# An antibody Fv against an archaeal PC4-like domain

The target is a protein from unclassified Candidatus Altiarchaeales that contains a transcriptional coactivator p15 (PC4) C-terminal domain; the sequence used may be just one domain. The site lies mostly on strands, with a few loop residues, and mixes aromatic and positively charged side chains.

Target sequence: MEYETIKSEYVEYGQNKFLEVSKKKVMPDDTVFYNISKGYYTPEGDRRYQRSIGFPEEKKIVEDLIEKLQAILQD

Starting Fv: VH: QVQLQQSGTELKKPGASVKISCKATGYKFLSYIIEWIKQRPGHGLEWIGEILPLDGDTNYNENFKGKATFTANTSSNTVYMQLSSLTSEDSAVYYCARGSEHGYFAYWGQGTLVTVSA VL: DIVMTQSQKFMSTSVGDRVSVTCKASQNYIEEVAWYQEKPGQSPKTLIYSVSNRFSGVPDRFTGSASGTDFTLTITNVQSEDLAEYFCQQYFSDPLTFGGGTKLEIK

Antibody residues carry H: for the heavy chain or L: for the light, and target residues have no prefix. Numbering is sequential along each chain. All structures and binding outcomes here are computed, and none has been measured. Each mutant is built on the baseline, the best design so far, and compared with it.

## The charged contacts and the heavy-chain loops

What does H:D55N/L:Y29V/L:E32S do? H:Asp55 forms a salt bridge with Lys17, while L:Tyr29 grazes Tyr3 and Pro56, and L:Glu32 grazes Ser52.

Result: The mutant is predicted to bind worse. Its pose is too uncertain for contacts to be read, though neutralizing a partner of Lys17 is one plausible cost.

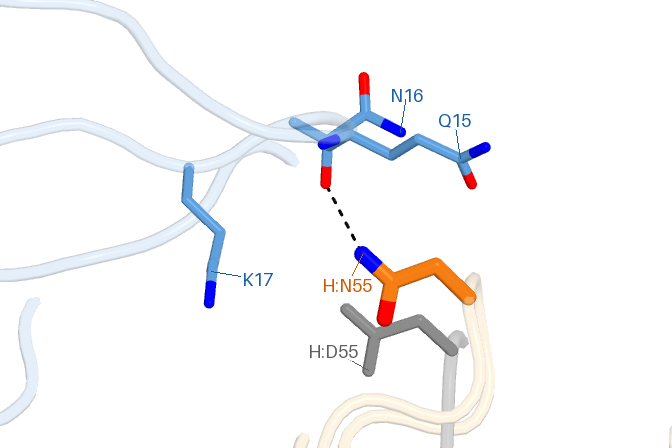
H:D55N near Gln15, Asn16 and Lys17, with the old side chain gray, the new one orange and target residues blue. Throughout, dashed lines are the polar contacts of just the one model drawn; the text goes by what most predictions agree on, which may be fewer bonds.

Does acid length matter in H:D57E? H:Asp57, in CDR-H2, is the other salt-bridge partner of Lys17.

Result: Predicted binding is about the same. Glutamate keeps the bridge, perhaps because a flexible lysine can meet either acid.

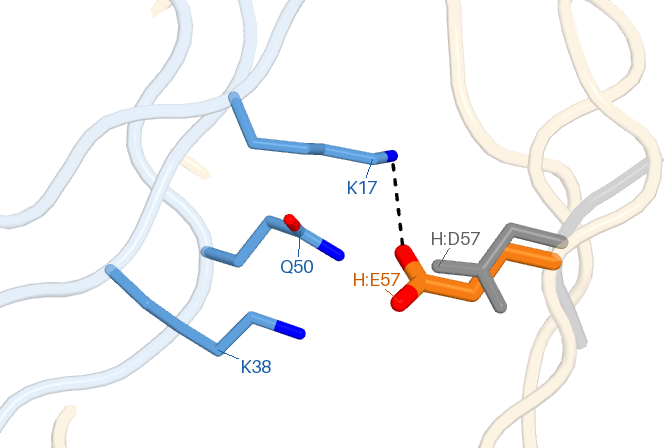
H:D57E near Lys17, Lys38 and Gln50.

How do three asparagines fare in H:Y32N/H:G103N/L:D94N? H:Tyr32 brushes Tyr40 and Arg48, H:Gly103 brushes Tyr49, and L:Asp94 packs and pairs with Arg51.

Result: Little change in affinity is expected. The asparagines hydrogen-bond to Arg48, the Tyr49 backbone and Arg51, respectively, and H:Glu35 gains a bridge to Arg51. These gains may offset the lost L:Asp94 bridge and lost hydrogen bonds to Tyr40 and Glu44.

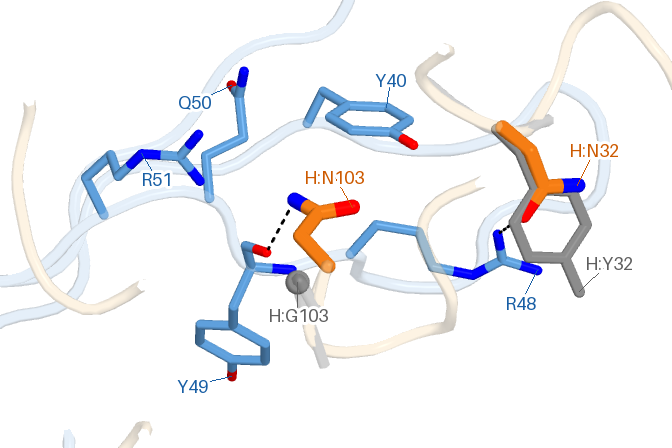
H:Y32N/H:G103N near Tyr40, Arg48, Tyr49 and Arg51.

What about H:S31K/H:I33S/H:E101T? H:Ser31 touches Thr42 and hydrogen-bonds to Tyr40 and Glu44. H:Ile33 packs against Tyr40 and Gln50, and H:Glu101 against Arg48.

Result: This combination is predicted to destabilize the complex, and no reliable pose emerges. Lost packing or extra positive charge near a basic site could be responsible.

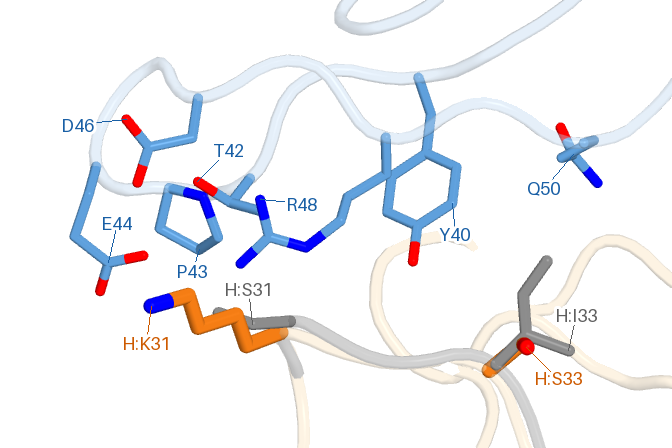
H:S31K/H:I33S laid onto the earlier design's pose, near Tyr40, Thr42, Glu44 and Gln50.

## Around Arg51 and the neighboring patches

What happens when L:L96V removes a single carbon? L:Leu96, in CDR-L3, packs against Arg51.

Result: The replacement is expected to enhance affinity greatly, and it enters the baseline. Valine still packs against Arg51, while H:Glu35 gains a bridge to that arginine and H:Glu50 a hydrogen bond to Gln50. A backbone bond to Tyr40 and a bridge to Lys24 are lost. The shorter side chain may let Arg51 settle better between the two chains.

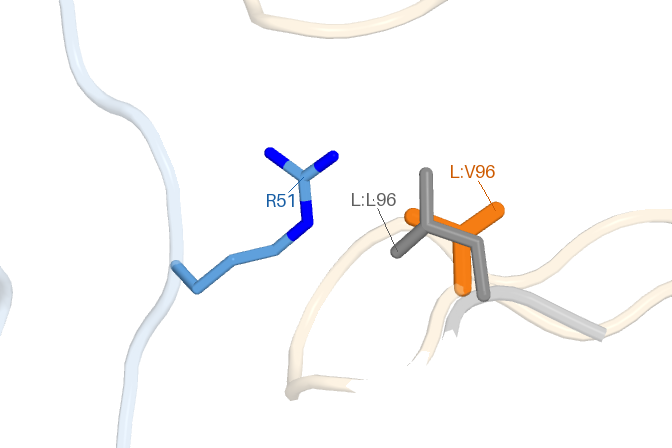
L:L96V beside Arg51.

What does added bulk do in H:L54Y/H:S100W/L:S93Q? H:Leu54 rests on Asn16 and Pro43, H:Ser100 skims Arg48, and L:Ser93 hydrogen-bonds to the Ser52 backbone.

Result: Predicted affinity hardly moves. H:Tyr54 adds Thr42, but H:Trp100 still only skims Arg48, and L:Gln93 loses the hydrogen bond. Much of the extra bulk seems to go unused.

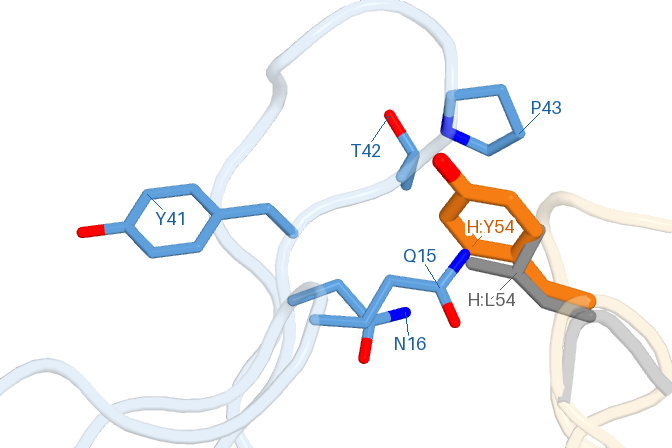
H:L54Y near Asn16, Thr42 and Pro43.

How does H:Y32V/L:Y29W/L:D94N compare? H:Tyr32 lightly touches Tyr40 and Arg48. In this baseline L:Tyr29 packs against Val26, Thr31 and Phe33, and L:Asp94 bridges both Lys38 and Arg51.

Result: The mutant is predicted to bind far worse. H:Val32 remains marginal, and L:Trp29 lies on Phe33, Phe55 and Pro56. L:Asn94 hydrogen-bonds to Arg51 but forfeits both bridges. That may cost more now that Lys38 is involved, although the three effects cannot be separated.

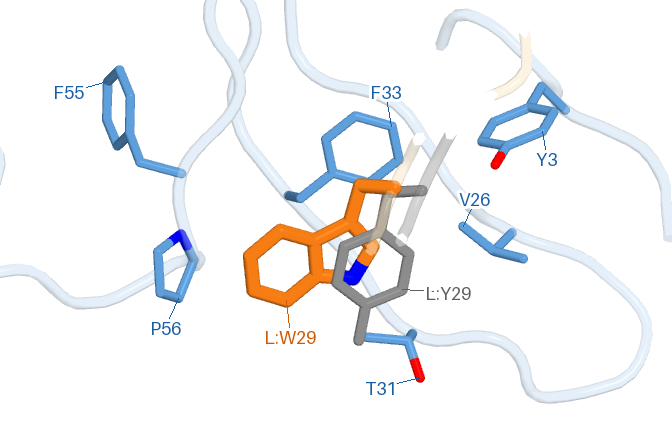
L:Y29W near Val26, Thr31, Phe33, Phe55 and Pro56.

What follows from H:I33R/H:D55P/L:S93G? The original residues pack against Tyr40 and Gln50, bridge Lys17, and bond to the Ser52 backbone, respectively.

Result: These replacements are predicted to diminish binding sharply. H:Arg33 keeps the packing but brings positive charge close to Arg51, which loses its bridge to H:Glu35. Proline and glycine give up their predecessors' polar contacts. Repulsion and lost bonds probably add up.

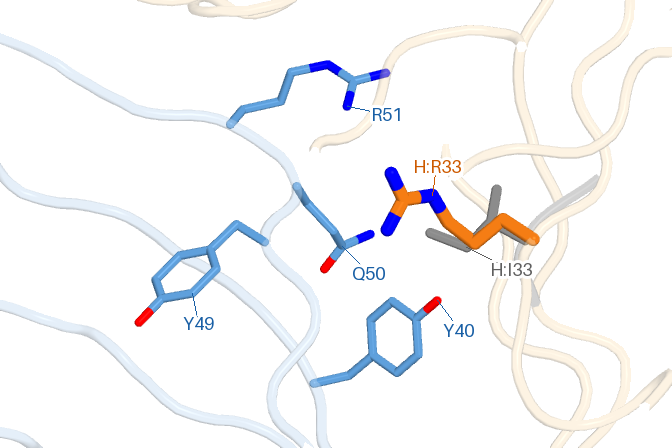
H:I33R near Tyr40, Gln50 and Arg51.

Does H:I33V matter? It trims the CDR-H1 isoleucine lying against Tyr40 and Gln50.

Result: The complex is predicted to be about as stable. Valine stops packing against Gln50 but holds Tyr40 and makes a backbone hydrogen bond to it, which apparently suffices. The H:Glu35 bridge also disappears, so that bridge alone is unlikely to explain the effect of L:L96V.

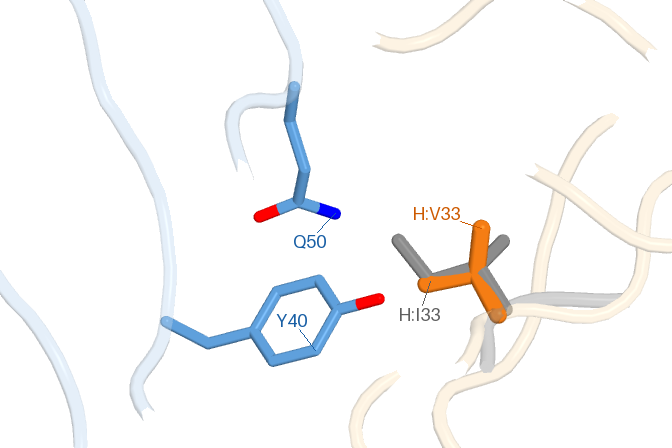
H:I33V near Tyr40 and Gln50.

And H:I33T/H:D57E/L:V96L? Here H:Ile33 packs against Tyr40 and Gln50, H:Asp57 packs and pairs with Lys17, and L:Val96 touches Arg51.

Result: A large reduction in affinity is expected. Threonine scarcely reaches its neighbors, H:Glu57 keeps its bridge, and L:Leu96 still touches Arg51, but L:Asp94 loses Lys38. Undoing the valine is a likely cause, given its effect alone, and the polar threonine may contribute.

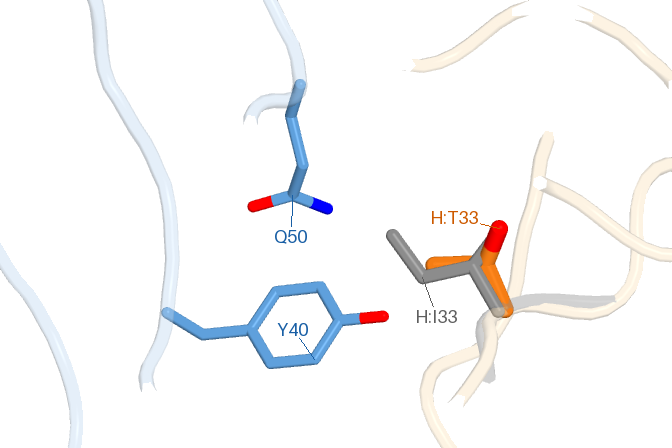
H:I33T near Tyr40 and Gln50.

## The Phe33 patch and the Tyr40 region

What does a charge do in L:Y29R? L:Tyr29, in CDR-L1, covers Val26, Thr31 and Phe33.

Result: Predicted binding stays roughly level. Arginine packs against Phe33 alone, while L:Glu31 regains its bridge to Lys24. A long side chain may serve here even without a ring.

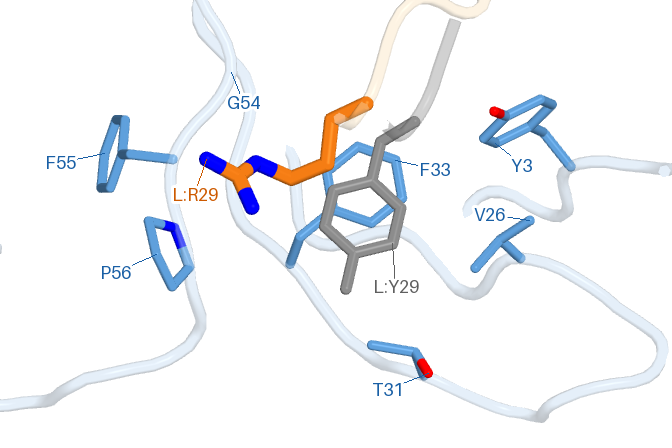
L:Y29R near Val26, Thr31 and Phe33.

How does H:S31Q/L:Y29W/L:F92Y fare? H:Ser31 contacts Tyr40, Thr42 and Glu44, and L:Tyr29 contacts Val26, Thr31 and Phe33. L:Phe92 packs against Ser52 and Ile53 and shares a backbone hydrogen bond with Ser52.

Result: The mutant is predicted to bind better and becomes the baseline. H:Gln31 trades Thr42 for a backbone bond to Arg48, and L:Trp29 spreads over Phe33, Gly54, Phe55 and Pro56. L:Tyr92 keeps the old contacts and adds hydrogen bonds to Asn35 and the Gly54 backbone. Its hydroxyl offers an attractive explanation, but this mutant cannot apportion credit.

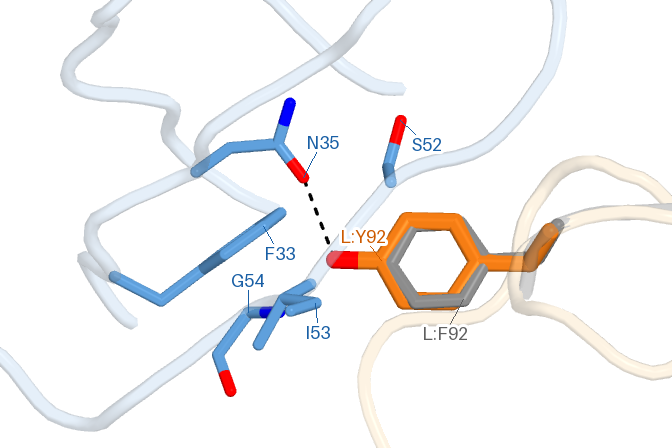
L:F92Y near Asn35, Ser52, Ile53 and Gly54.

What about H:Q31D/H:I33M/L:W29Y? H:Gln31 bonds to Tyr40, Glu44 and Arg48, H:Ile33 packs against Tyr40 and Gln50, and L:Trp29 covers Phe33 and Gly54 through Pro56.

Result: No clear shift in affinity is predicted. Methionine preserves its position's packing, and tyrosine preserves all but Gly54. H:Asp31 sits near the like-charged Glu44, a cost possibly offset by new contacts to Tyr49 and Lys24.

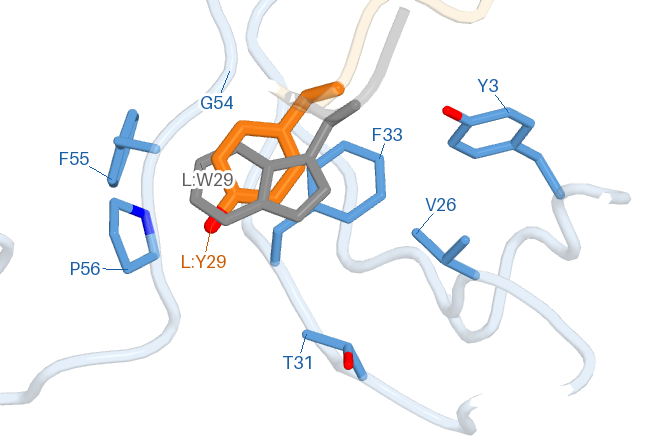
L:W29Y near Phe33, Gly54, Phe55 and Pro56.

What does H:Q31S show by itself? It reverts the glutamine that bonds to Tyr40, Glu44 and Arg48.

Result: The mutant is expected to bind about equally well. Serine keeps Tyr40 and Glu44 and exchanges Arg48 for Thr42. The earlier predicted gain therefore probably came from the light chain.

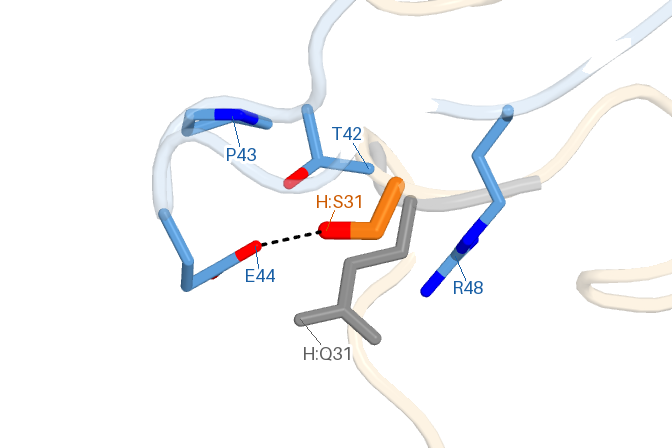
H:Q31S near Thr42, Glu44 and Arg48.

## The acidic residues and the aromatic contacts

What happens with L:D94G? L:Asp94 bridges Lys38 and Arg51 and also packs against the arginine.

Result: This replacement is expected to reduce affinity. Glycine hardly touches Arg51, and a new hydrogen bond from H:Asn59 to Lys38 evidently does not compensate. Since asparagine was tolerated in one mutant, lost packing and greater loop flexibility may matter alongside charge.

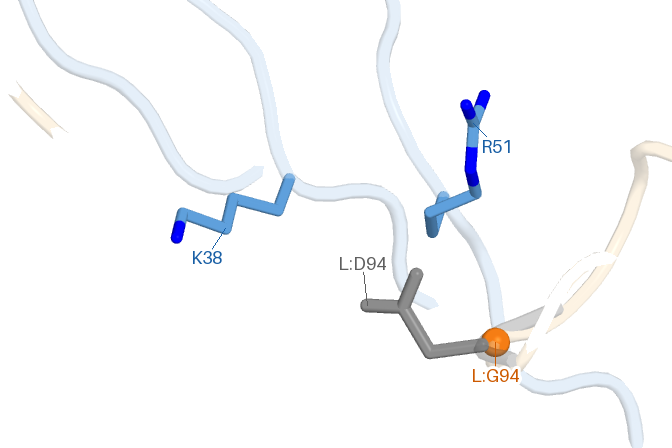
L:D94G near Lys38 and Arg51.

How do smaller side chains fare in H:I33T/H:E50D/L:W29V? H:Ile33 packs against Tyr40 and Gln50, H:Glu50 bonds to Gln50 and bridges Arg51, and L:Trp29 covers the Phe33 patch.

Result: The trio is predicted to destabilize the complex. Threonine and aspartate only graze their former partners, and valine makes no consistent contact. All three seem to fall short of the target.

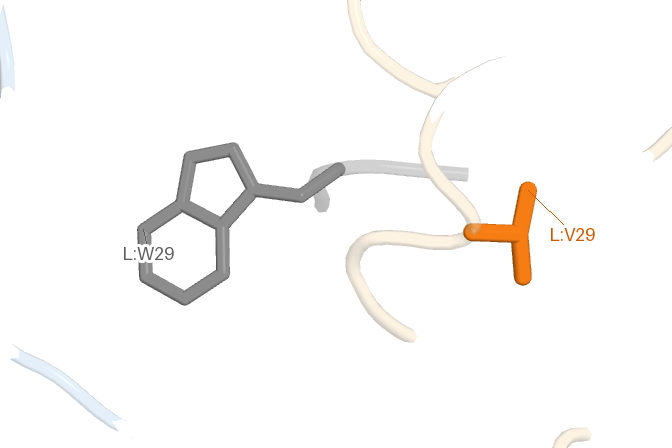
L:W29V with the old binder laid onto the new pose, where no target residue is close enough to be drawn.

What does H:Q31S/L:W29Y/L:E31I do? H:Gln31 bonds to Tyr40, Glu44 and Arg48, and L:Trp29 covers the Phe33 patch. L:Glu31 packs against Tyr3, with no bridge to Lys24 in this baseline.

Result: The combination is predicted to boost binding, and all three replacements are kept. H:Ser31 regains Thr42, L:Tyr29 lies on Phe33, Phe55 and Pro56, and L:Ile31 packs against Tyr3, Lys24 and Phe33. Both reversions appeared earlier in neutral mutants, so the isoleucine's nonpolar packing is the likeliest cause, though it is never tested alone.

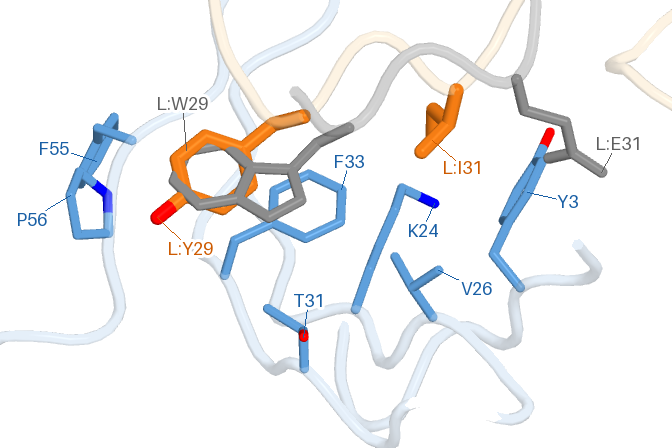
L:W29Y/L:E31I near Tyr3, Lys24, Phe33, Phe55 and Pro56.

What if three tyrosines change, in H:Y32W/L:Y29F/L:Y92M? H:Tyr32 now packs against and hydrogen-bonds to Arg48, and L:Tyr29 lies on Phe33, Phe55 and Pro56. L:Tyr92 packs along Ser52 through Gly54 and bonds to Asn35, Ser52 and Gly54.

Result: Binding is predicted to diminish. H:Trp32 loses the hydrogen bond, while L:Phe29 keeps its packing and adds Gly54. L:Met92 retains only Ser52, making it the main suspect, though L:Asp94 also loses Lys38.

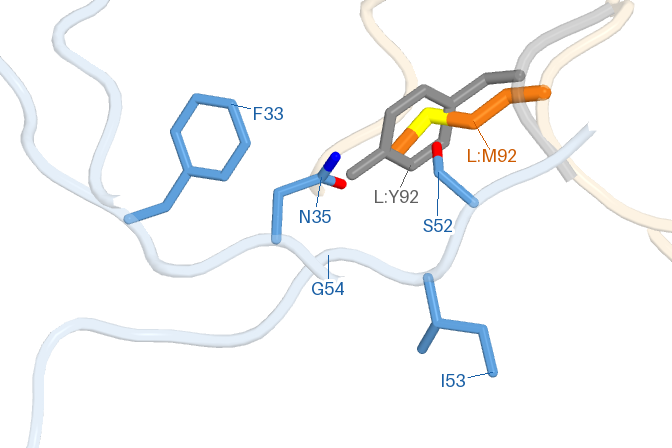
L:Y92M near Asn35, Ser52, Ile53 and Gly54.

## The interface as a whole

The best design is the baseline reached with H:Q31S/L:W29Y/L:E31I. It differs from the start only by L:E31I/L:F92Y/L:L96V, has a confidently modelled interface, and is predicted to bind far better.

Final Fv: VH: QVQLQQSGTELKKPGASVKISCKATGYKFLSYIIEWIKQRPGHGLEWIGEILPLDGDTNYNENFKGKATFTANTSSNTVYMQLSSLTSEDSAVYYCARGSEHGYFAYWGQGTLVTVSA VL: DIVMTQSQKFMSTSVGDRVSVTCKASQNYIIEVAWYQEKPGQSPKTLIYSVSNRFSGVPDRFTGSASGTDFTLTITNVQSEDLAEYFCQQYYSDPVTFGGGTKLEIK

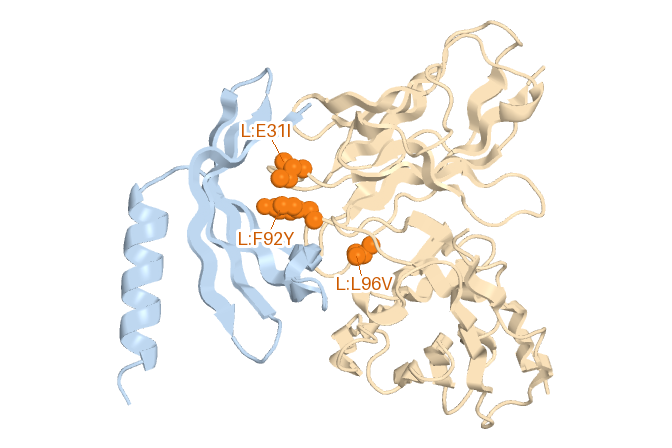
The final complex, with the target pale blue, the binder pale orange and side chains that differ from the start as orange spheres.

Around Arg51, the predictions favor valine over leucine at L:96, the clearest single effect, together with glutamate at H:50 and aspartate at L:94, which also reaches Lys38. Lys17 is met by acids at H:55 and H:57, the latter of either length. Tyr40 suits a nonpolar residue at H:33, such as isoleucine, valine or methionine, with serine or glutamine at H:31 bonding to Glu44.

On the Phe33 side, the predictions favor a large residue at L:29, isoleucine at L:31, and tyrosine at L:92, whose ring packs along the strand while its hydroxyl can reach Asn35 and Gly54. They argue against glycine at L:94 and, on the weaker evidence of combined replacements, against positive charge beside Arg51, small polar residues at H:33, and shortening L:29 or H:50 until they no longer reach the target.